Client: The target is tRNA-specific adenosine deaminase, at a site where acidic and basic side chains lie among small nonpolar residues and aromatic rings. How does a binder cover such a mixed surface without stranding a charge away from water?

The target sequence is: MRNAGRREAGSGKRPRPGSPADEAGIAAALEEARKAASIGEVPVGAVVFRDGVVVVRAHNESVTRRDPTAHAELLALQQALSLLRTDRLNDCTLYVTLEPCAQCAGAIVLAKVGRVVFGAYDPKAGMGGSVGDVLRHPQLNHRPEVVAGMREEECGDLLAEFFRARR

The starting minibinder, 65 residues long, is: DFPNETYAEKRAYGDAFYMFVYLKYIDGLTEEEIERKIIEKLGEKTYRKYLKVLKRRLRLLGIIQ

Predicted complex (target, then binder):
């Protein structure tokens, strides 16, 4: 189990694990990812917290909906905006088990999400620093705070187990 | 765990793990081909630094022998 590093403000310094709320948030996202796995979806889960309290929970539904855009993050953000009757999530934290892709990173910026905490890195599609960095692009009009790699091994192992079993 | 690593180094380990899994099960590559691709992406020094830990993790998951 990793102990905390300090959260970075885009400097490239080692990330720190989040608060007890961040531990609860990523754990809830992992619960959603396991639900996705149990129904044959890619095991990615996402939750939105506000003031340390769960607002919404979602998981990947791309197979269920026959919709390749139905990612956990996008569904969670759409539900949170609807539930809170707002067009801004600047007082919210999004917890997601996998580094956001270009679509979801764009949705995070558009929704003005205050903080993003993600688990596993995605070297094929991740836009939180792996392939590129839409989350913190200097020319966009919003940059969430980002905590990367929270419970990375657990989040990544779940994906690995799913991919192995799917063959 | 790697308590003295930079942010970039921890990302590199996570990338190596995910690449191995994806290249094996989605792209169907052999372990030798996978190692070559990880080395191309991360560099040999970085890959060798994490090799023992990465292989142990992969064995625990049953991905390699």

Consultant: We can take that one position at a time, comparing each mutant with the working design, meaning the best so far. All the structures and changes in binding here are computed, not measured.

Client: Classify the effect of R57E on binding: increased, decreased or unchanged?

Consultant: Decreased, by prediction. The edit reverses a charge in the binder's third helix. Neither version has a reliable placement on the target, so contacts cannot explain the loss. We keep the start.

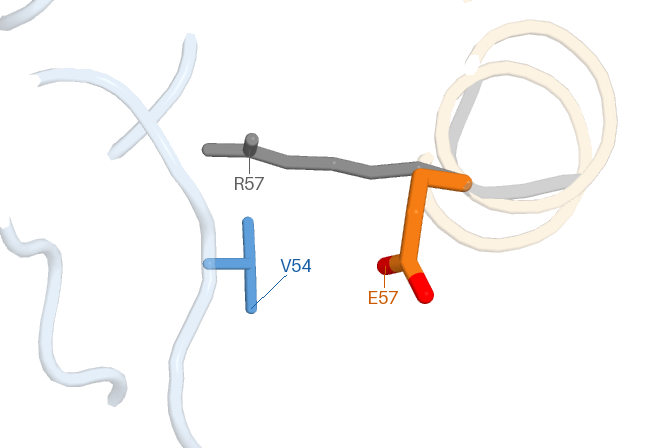
R57E near target Val54, with the old side chain gray, the new one orange and the target's residue blue. In every panel, a dashed line is a polar contact in that particular model; a bond that most other predictions lack is treated as absent in the text.

Client: Tell me what R57P does to affinity.

Consultant: It lowers predicted affinity, so Arg57 stays. Again there is no trustworthy pose. Proline lacks the backbone NH that a helix uses for hydrogen bonding, but since glutamate also does worse, losing arginine may itself matter.

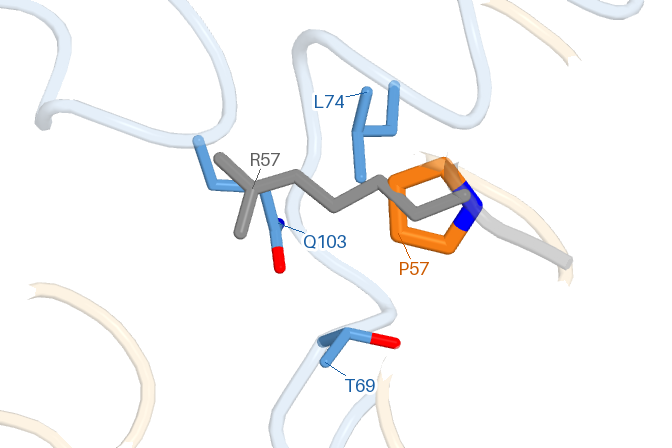
R57P, shown with target Thr69, Leu74 and Gln103.

Client: What would you expect from P3E+Y22Q?

Consultant: Expect roughly unchanged binding. One edit puts an acid in a binder loop, and the other trades a ring for an amide in the first helix. The binder's placement remains uncertain, and neither is kept.

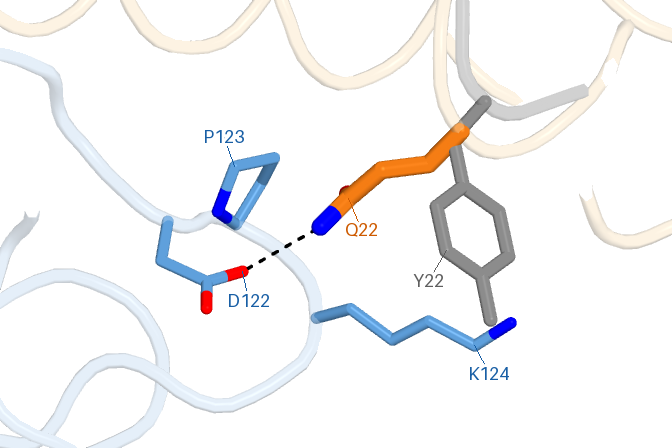
Y22Q, shown with target Asp122, Pro123 and Lys124.

Client: How would you classify P3E alone?

Consultant: Essentially unchanged in the prediction, and still without dependable contacts. That suggests the previous pair does not hide two opposing effects. The start remains the working design.

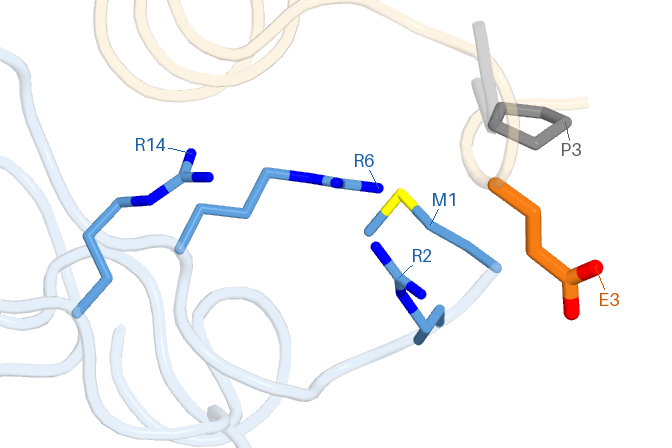
P3E, shown with target Met1, Arg2, Arg6 and Arg14.

Client: What does R11S do to affinity?

Consultant: It lowers it, as modelled. The binder's first helix gives up a long, positive side chain for a short, neutral one. With neither pose reliable, I cannot name a lost partner. Arg11 stays.

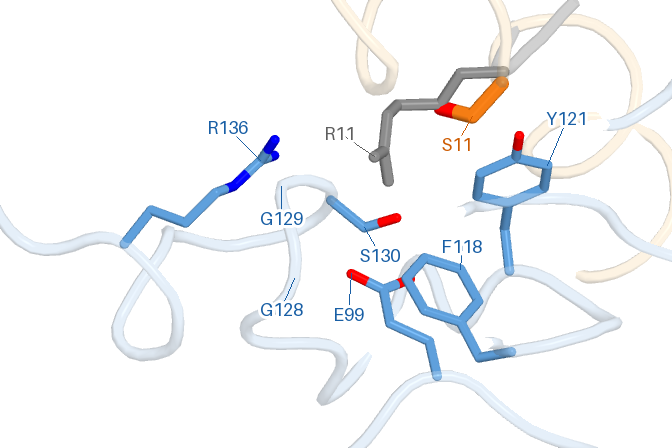
R11S, shown with target Glu99, Tyr121, Ser130 and Arg136.

Client: What should I expect if Y18M is applied?

Consultant: Expect much stronger binding. The binder now settles into a definite pose, with Met18 of its first helix against target Pro123, Gly156 and Leu159. A slender, flexible, nonpolar chain plausibly fits a space that cannot take tyrosine's rigid ring and hydroxyl. This mutant becomes the working design.

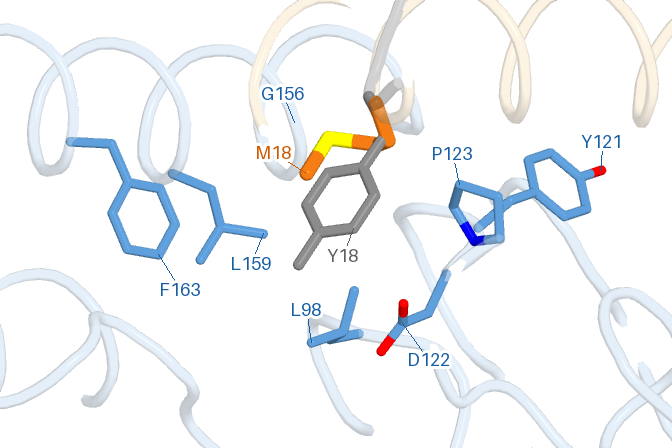
Y18M, shown with target Pro123, Gly156, Leu159 and their neighbours.

Client: Is binding increased, decreased or unchanged with R11V?

Consultant: Decreased, the prediction says. Binder Arg11 forms a salt bridge with target Glu99, hydrogen bonds to Ser130 and the Gly128 backbone, and rests against Tyr121 and Gly129. Valine retains only Tyr121. Losing that polar reach apparently outweighs any relief from the like charge of target Arg136, so arginine stays.

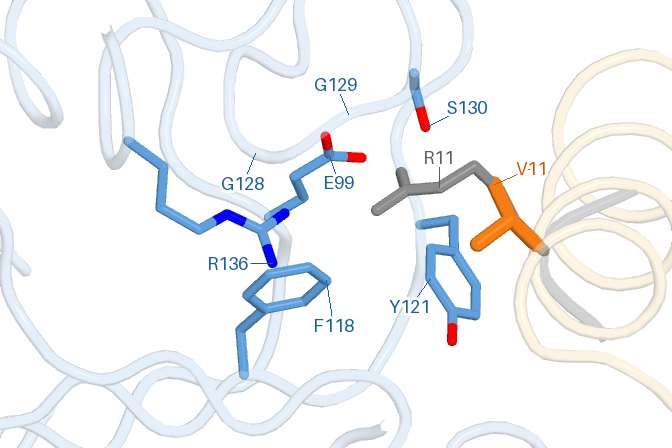
R11V, shown with target Glu99, Tyr121, Gly128, Gly129, Ser130 and Arg136.

Client: Tell me what F17V does to affinity.

Consultant: It lowers predicted affinity sharply. Phe17, in the binder's first helix, lies over target Gly156 and Ala160, whereas valine makes no lasting contact. Such small residues probably leave a surface that takes a large side chain to cover. The pose also shifts: binder Arg11 swaps target Glu99 for Glu152, and binder Lys41 gains a hydrogen bond to the target's Pro123 backbone. We keep Phe17.

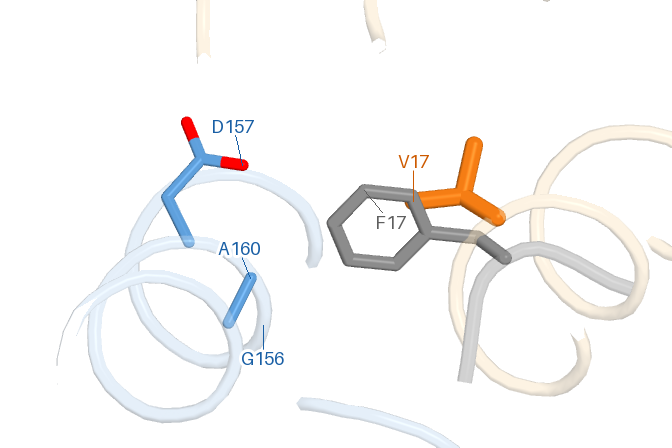
F17V, shown with target Gly156, Asp157 and Ala160.

Client: What would you expect from I38L+V53Y?

Consultant: Expect about the same binding. These positions, in the binder's second and third helices, have no persistent contact with the target before or after, which fits the indifference. The working design stands.

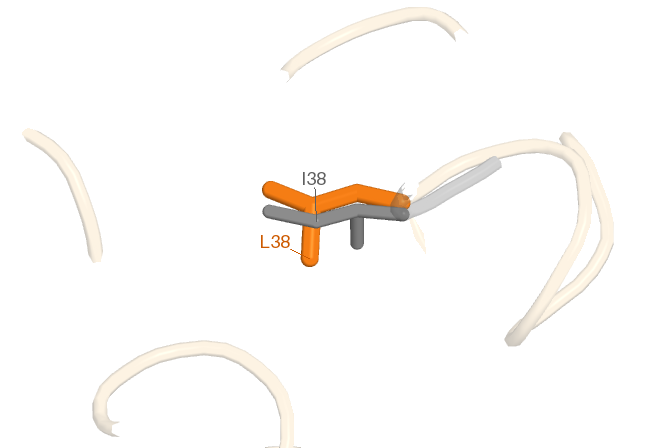
I38L, with no target residue near enough to be drawn.

Client: Classify the effect of D15L+V53Y.

Consultant: Predicted binding is increased. Asp15, in the binder's first helix, touches target Pro123 and hydrogen bonds to Ser130, but sits near the like charge of Glu99. Leucine keeps the Pro123 contact without that repulsion. Binder Arg11 also rearranges, giving up its bonds to target Glu99, Gly128 and Ser130 for one to the Gly129 backbone.

Position 53 still makes no lasting contact, and V53Y is also part of the preceding neutral pair. Removing the acid is therefore the likelier cause, though no mutant isolates D15L. Both edits go forward.

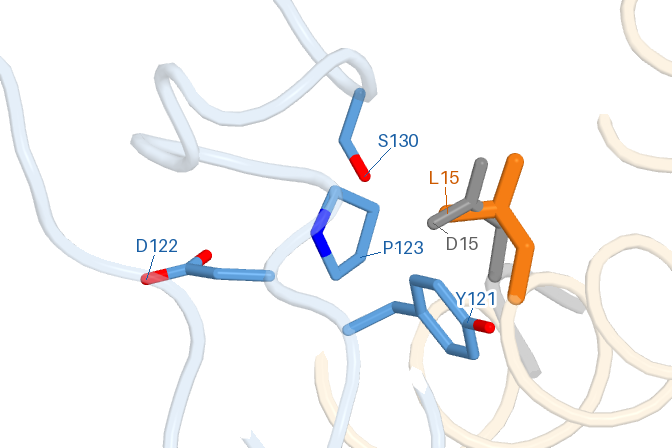
D15L, shown with target Tyr121, Asp122, Pro123 and Ser130.

Client: What does R11I+Y22E do to affinity?

Consultant: It lowers computed affinity. Binder Ile11 still touches target Tyr121 but loses the hydrogen bond to the Gly129 backbone. Binder Tyr22 lies against target Asp122, Pro123, Lys124 and Phe163. Glutamate there gains a hydrogen bond to the Lys124 backbone, but loses Phe163 and brings a negative charge beside Asp122. Either edit could be responsible, and neither is kept.

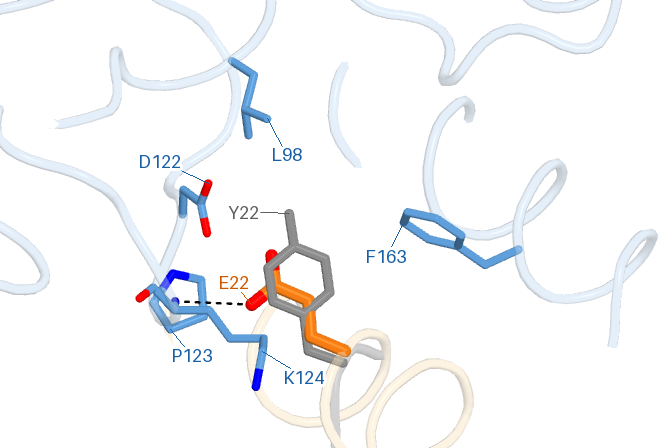
Y22E, shown with target Asp122, Pro123, Lys124 and Phe163.

Client: And if Y25Q+R57E is applied?

Consultant: Expect much weaker binding. In the working design, first-helix Tyr25 leans on target Phe163, Arg164 and Arg167, while binder Arg57 forms salt bridges with target Glu152 and Asp157. The mutant can no longer be placed reliably. Removing a broad ring and facing acids with another acid could both contribute, in shares I cannot separate. Both edits are dropped.

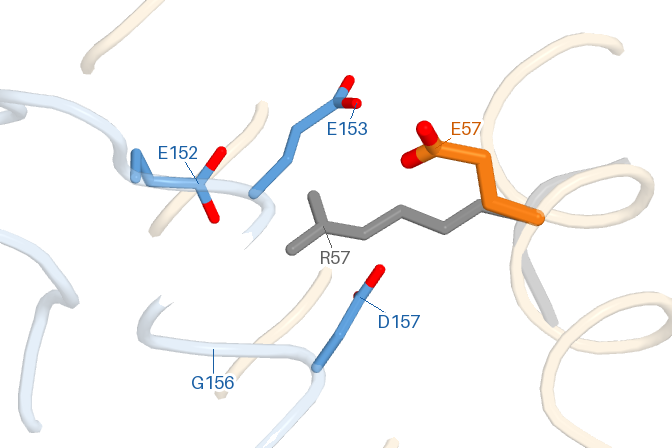
R57E, shown with target Glu152, Glu153, Gly156 and Asp157.

Client: How do you classify L60R?

Consultant: About unchanged, as predicted. Leu60, in the binder's third helix, has no regular partner on the target, while arginine forms salt bridges with target Glu153 and Asp157. Those contacts alone would suggest a gain, but exposed ion pairs often barely repay the cost of displacing water and ordering a long side chain. The edit is not carried forward.

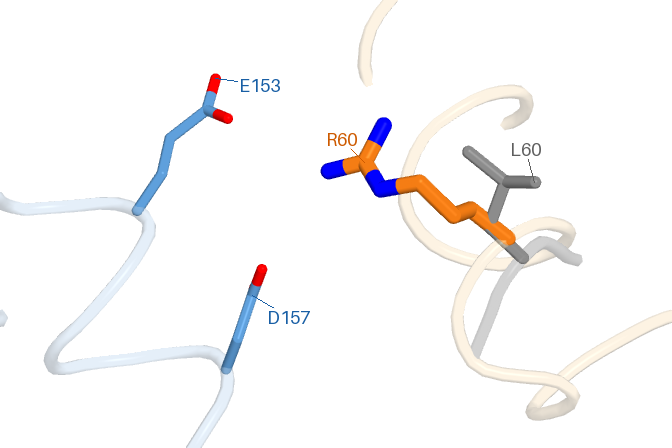
L60R, shown with target Glu153 and Asp157.

Client: Tell me what Y25F does to affinity.

Consultant: It leaves modelled affinity about the same. Phenylalanine keeps the contacts with target Phe163, Arg164 and Arg167, although a hydrogen bond from the binder's Gly62 backbone to Arg164 disappears. The ring seems to provide the packing without needing the hydroxyl. The working design retains Tyr25.

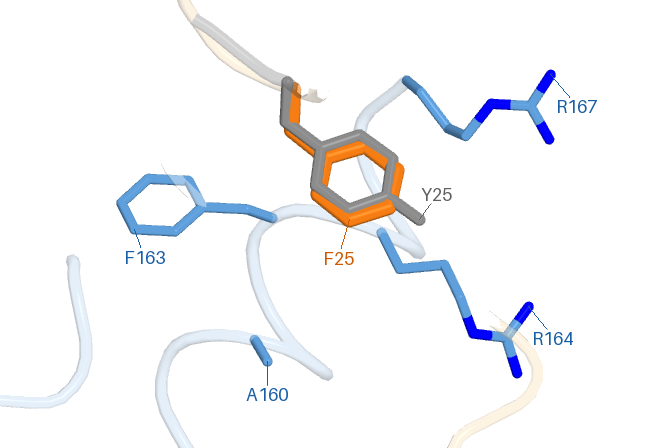
Y25F, shown with target Ala160, Phe163, Arg164 and Arg167.

Client: What would you expect from Y13R?

Consultant: Expect stronger binding, probably. Tyr13, in the binder's first helix, touches and hydrogen bonds to target Glu153, and arginine replaces this with a salt bridge. Contacts also appear near the binder's amino terminus: its Thr6 meets target Gly12, and its Tyr7 and Ala8 form backbone hydrogen bonds with target Lys13 and Ser11, respectively. The gain may reflect both the charge match and these additions. This is the new working design.

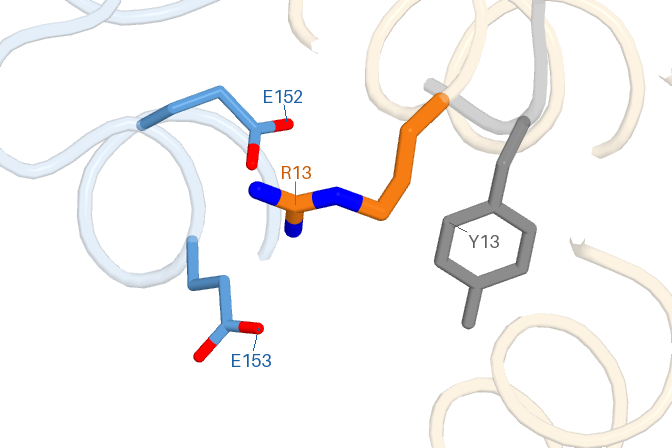
Y13R, shown with target Glu152 and Glu153.

Client: Classify the effect of F17D.

Consultant: Greatly decreased, by prediction. Binder Phe17 covers target Gly156, Asp157 and Ala160, and aspartate holds on to none of them. Elsewhere, binder Arg57 loses its salt bridge to target Glu152 while binder Lys10 gains one. An acid near Asp157 may be unwelcome, but neutral valine also fares badly, so the missing ring is the simpler explanation. Phe17 stays.

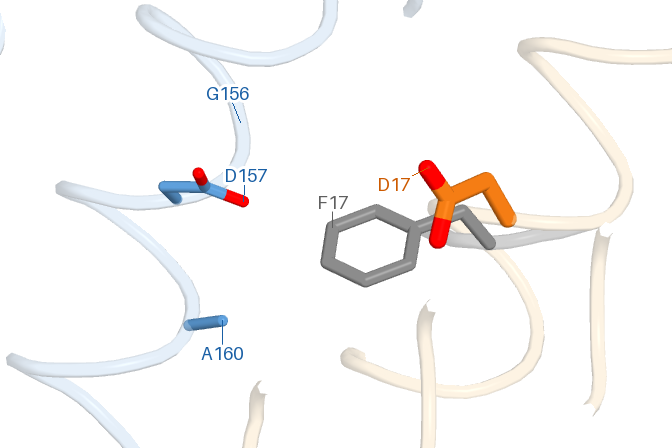
F17D, shown with target Gly156, Asp157 and Ala160.

Client: What does M18I+R57K do to affinity?

Consultant: It lowers predicted affinity a great deal. Binder Ile18 keeps target Pro123 and Leu159 but misses Gly156. Binder Lys57 keeps the salt bridge to target Asp157 but loses Glu152 and Glu153. Isoleucine branches near the backbone, and lysine lacks arginine's broad hydrogen-bonding group, so shape may matter at both sites. Some contacts near the binder's amino terminus go too. Neither edit can be blamed alone, and neither is kept.

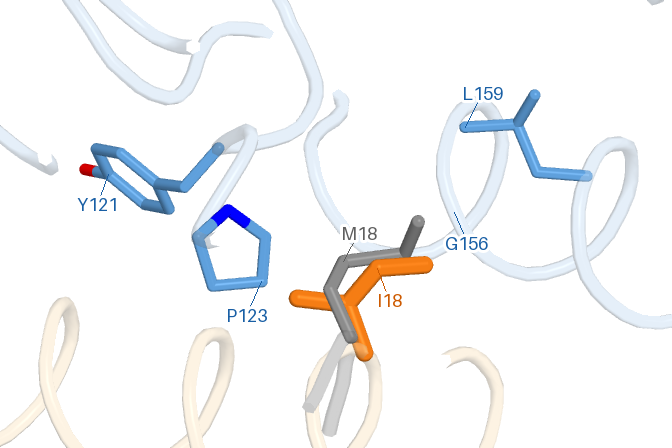
M18I, shown with target Tyr121, Pro123, Gly156 and Leu159.

Client: What should I expect from D27Q?

Consultant: Expect roughly unchanged binding. Asp27, in the binder's first helix, forms a salt bridge with target Lys124, while glutamine finds no stable partner. That ion pair apparently contributes little overall. The working design stays as it is.

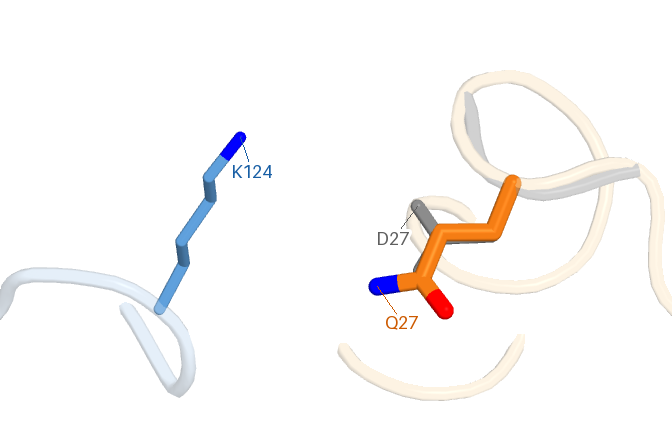
D27Q, shown with target Lys124.

Client: Which design comes out best overall?

Consultant: The one carrying Y13R+D15L+Y18M+V53Y. It is predicted to bind far better than the start, with a confidently modelled interface.

Its sequence is: DFPNETYAEKRARGLAFMMFVYLKYIDGLTEEEIERKIIEKLGEKTYRKYLKYLKRRLRLLGIIQ

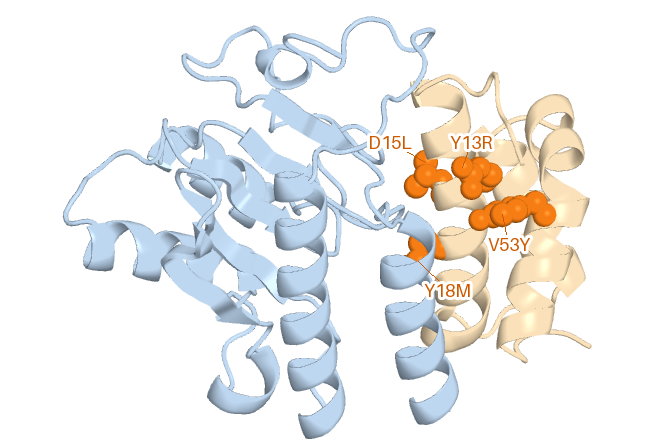
The whole final complex, with the target pale blue, the binder pale orange and the side chains that differ from the start as orange spheres.

Client: So what does this target want from a binder?

Consultant: The predictions favor a nonpolar face along the binder's first helix. They prefer a broad ring at position 17, over target Gly156 and Ala160, and a flexible methionine at 18, against Pro123 and Leu159. Leucine probably suits position 15 better than an acid. Binder rings at 22 and 25 extend this face to target Phe163, with tyrosine or phenylalanine serving at 25.

Around that face, they favor arginine at binder positions 11, 13 and 57. In the final model, Arg11 rests on target Tyr121 and Gly129 and pairs with Glu8, while Arg13 and Arg57 meet the target's acidic patch of Glu152, Glu153 and Asp157. Binder Tyr53 also reaches Glu153 there, though its own contribution is unknown.

They argue against small side chains at 11 or 17, tyrosine at 18, and glutamate or proline at 57. Even conservative swaps at 18 and 57 are costly together. A salt bridge alone is a poor guide, since adding them at 60 or removing one at 27 leaves predicted binding about the same.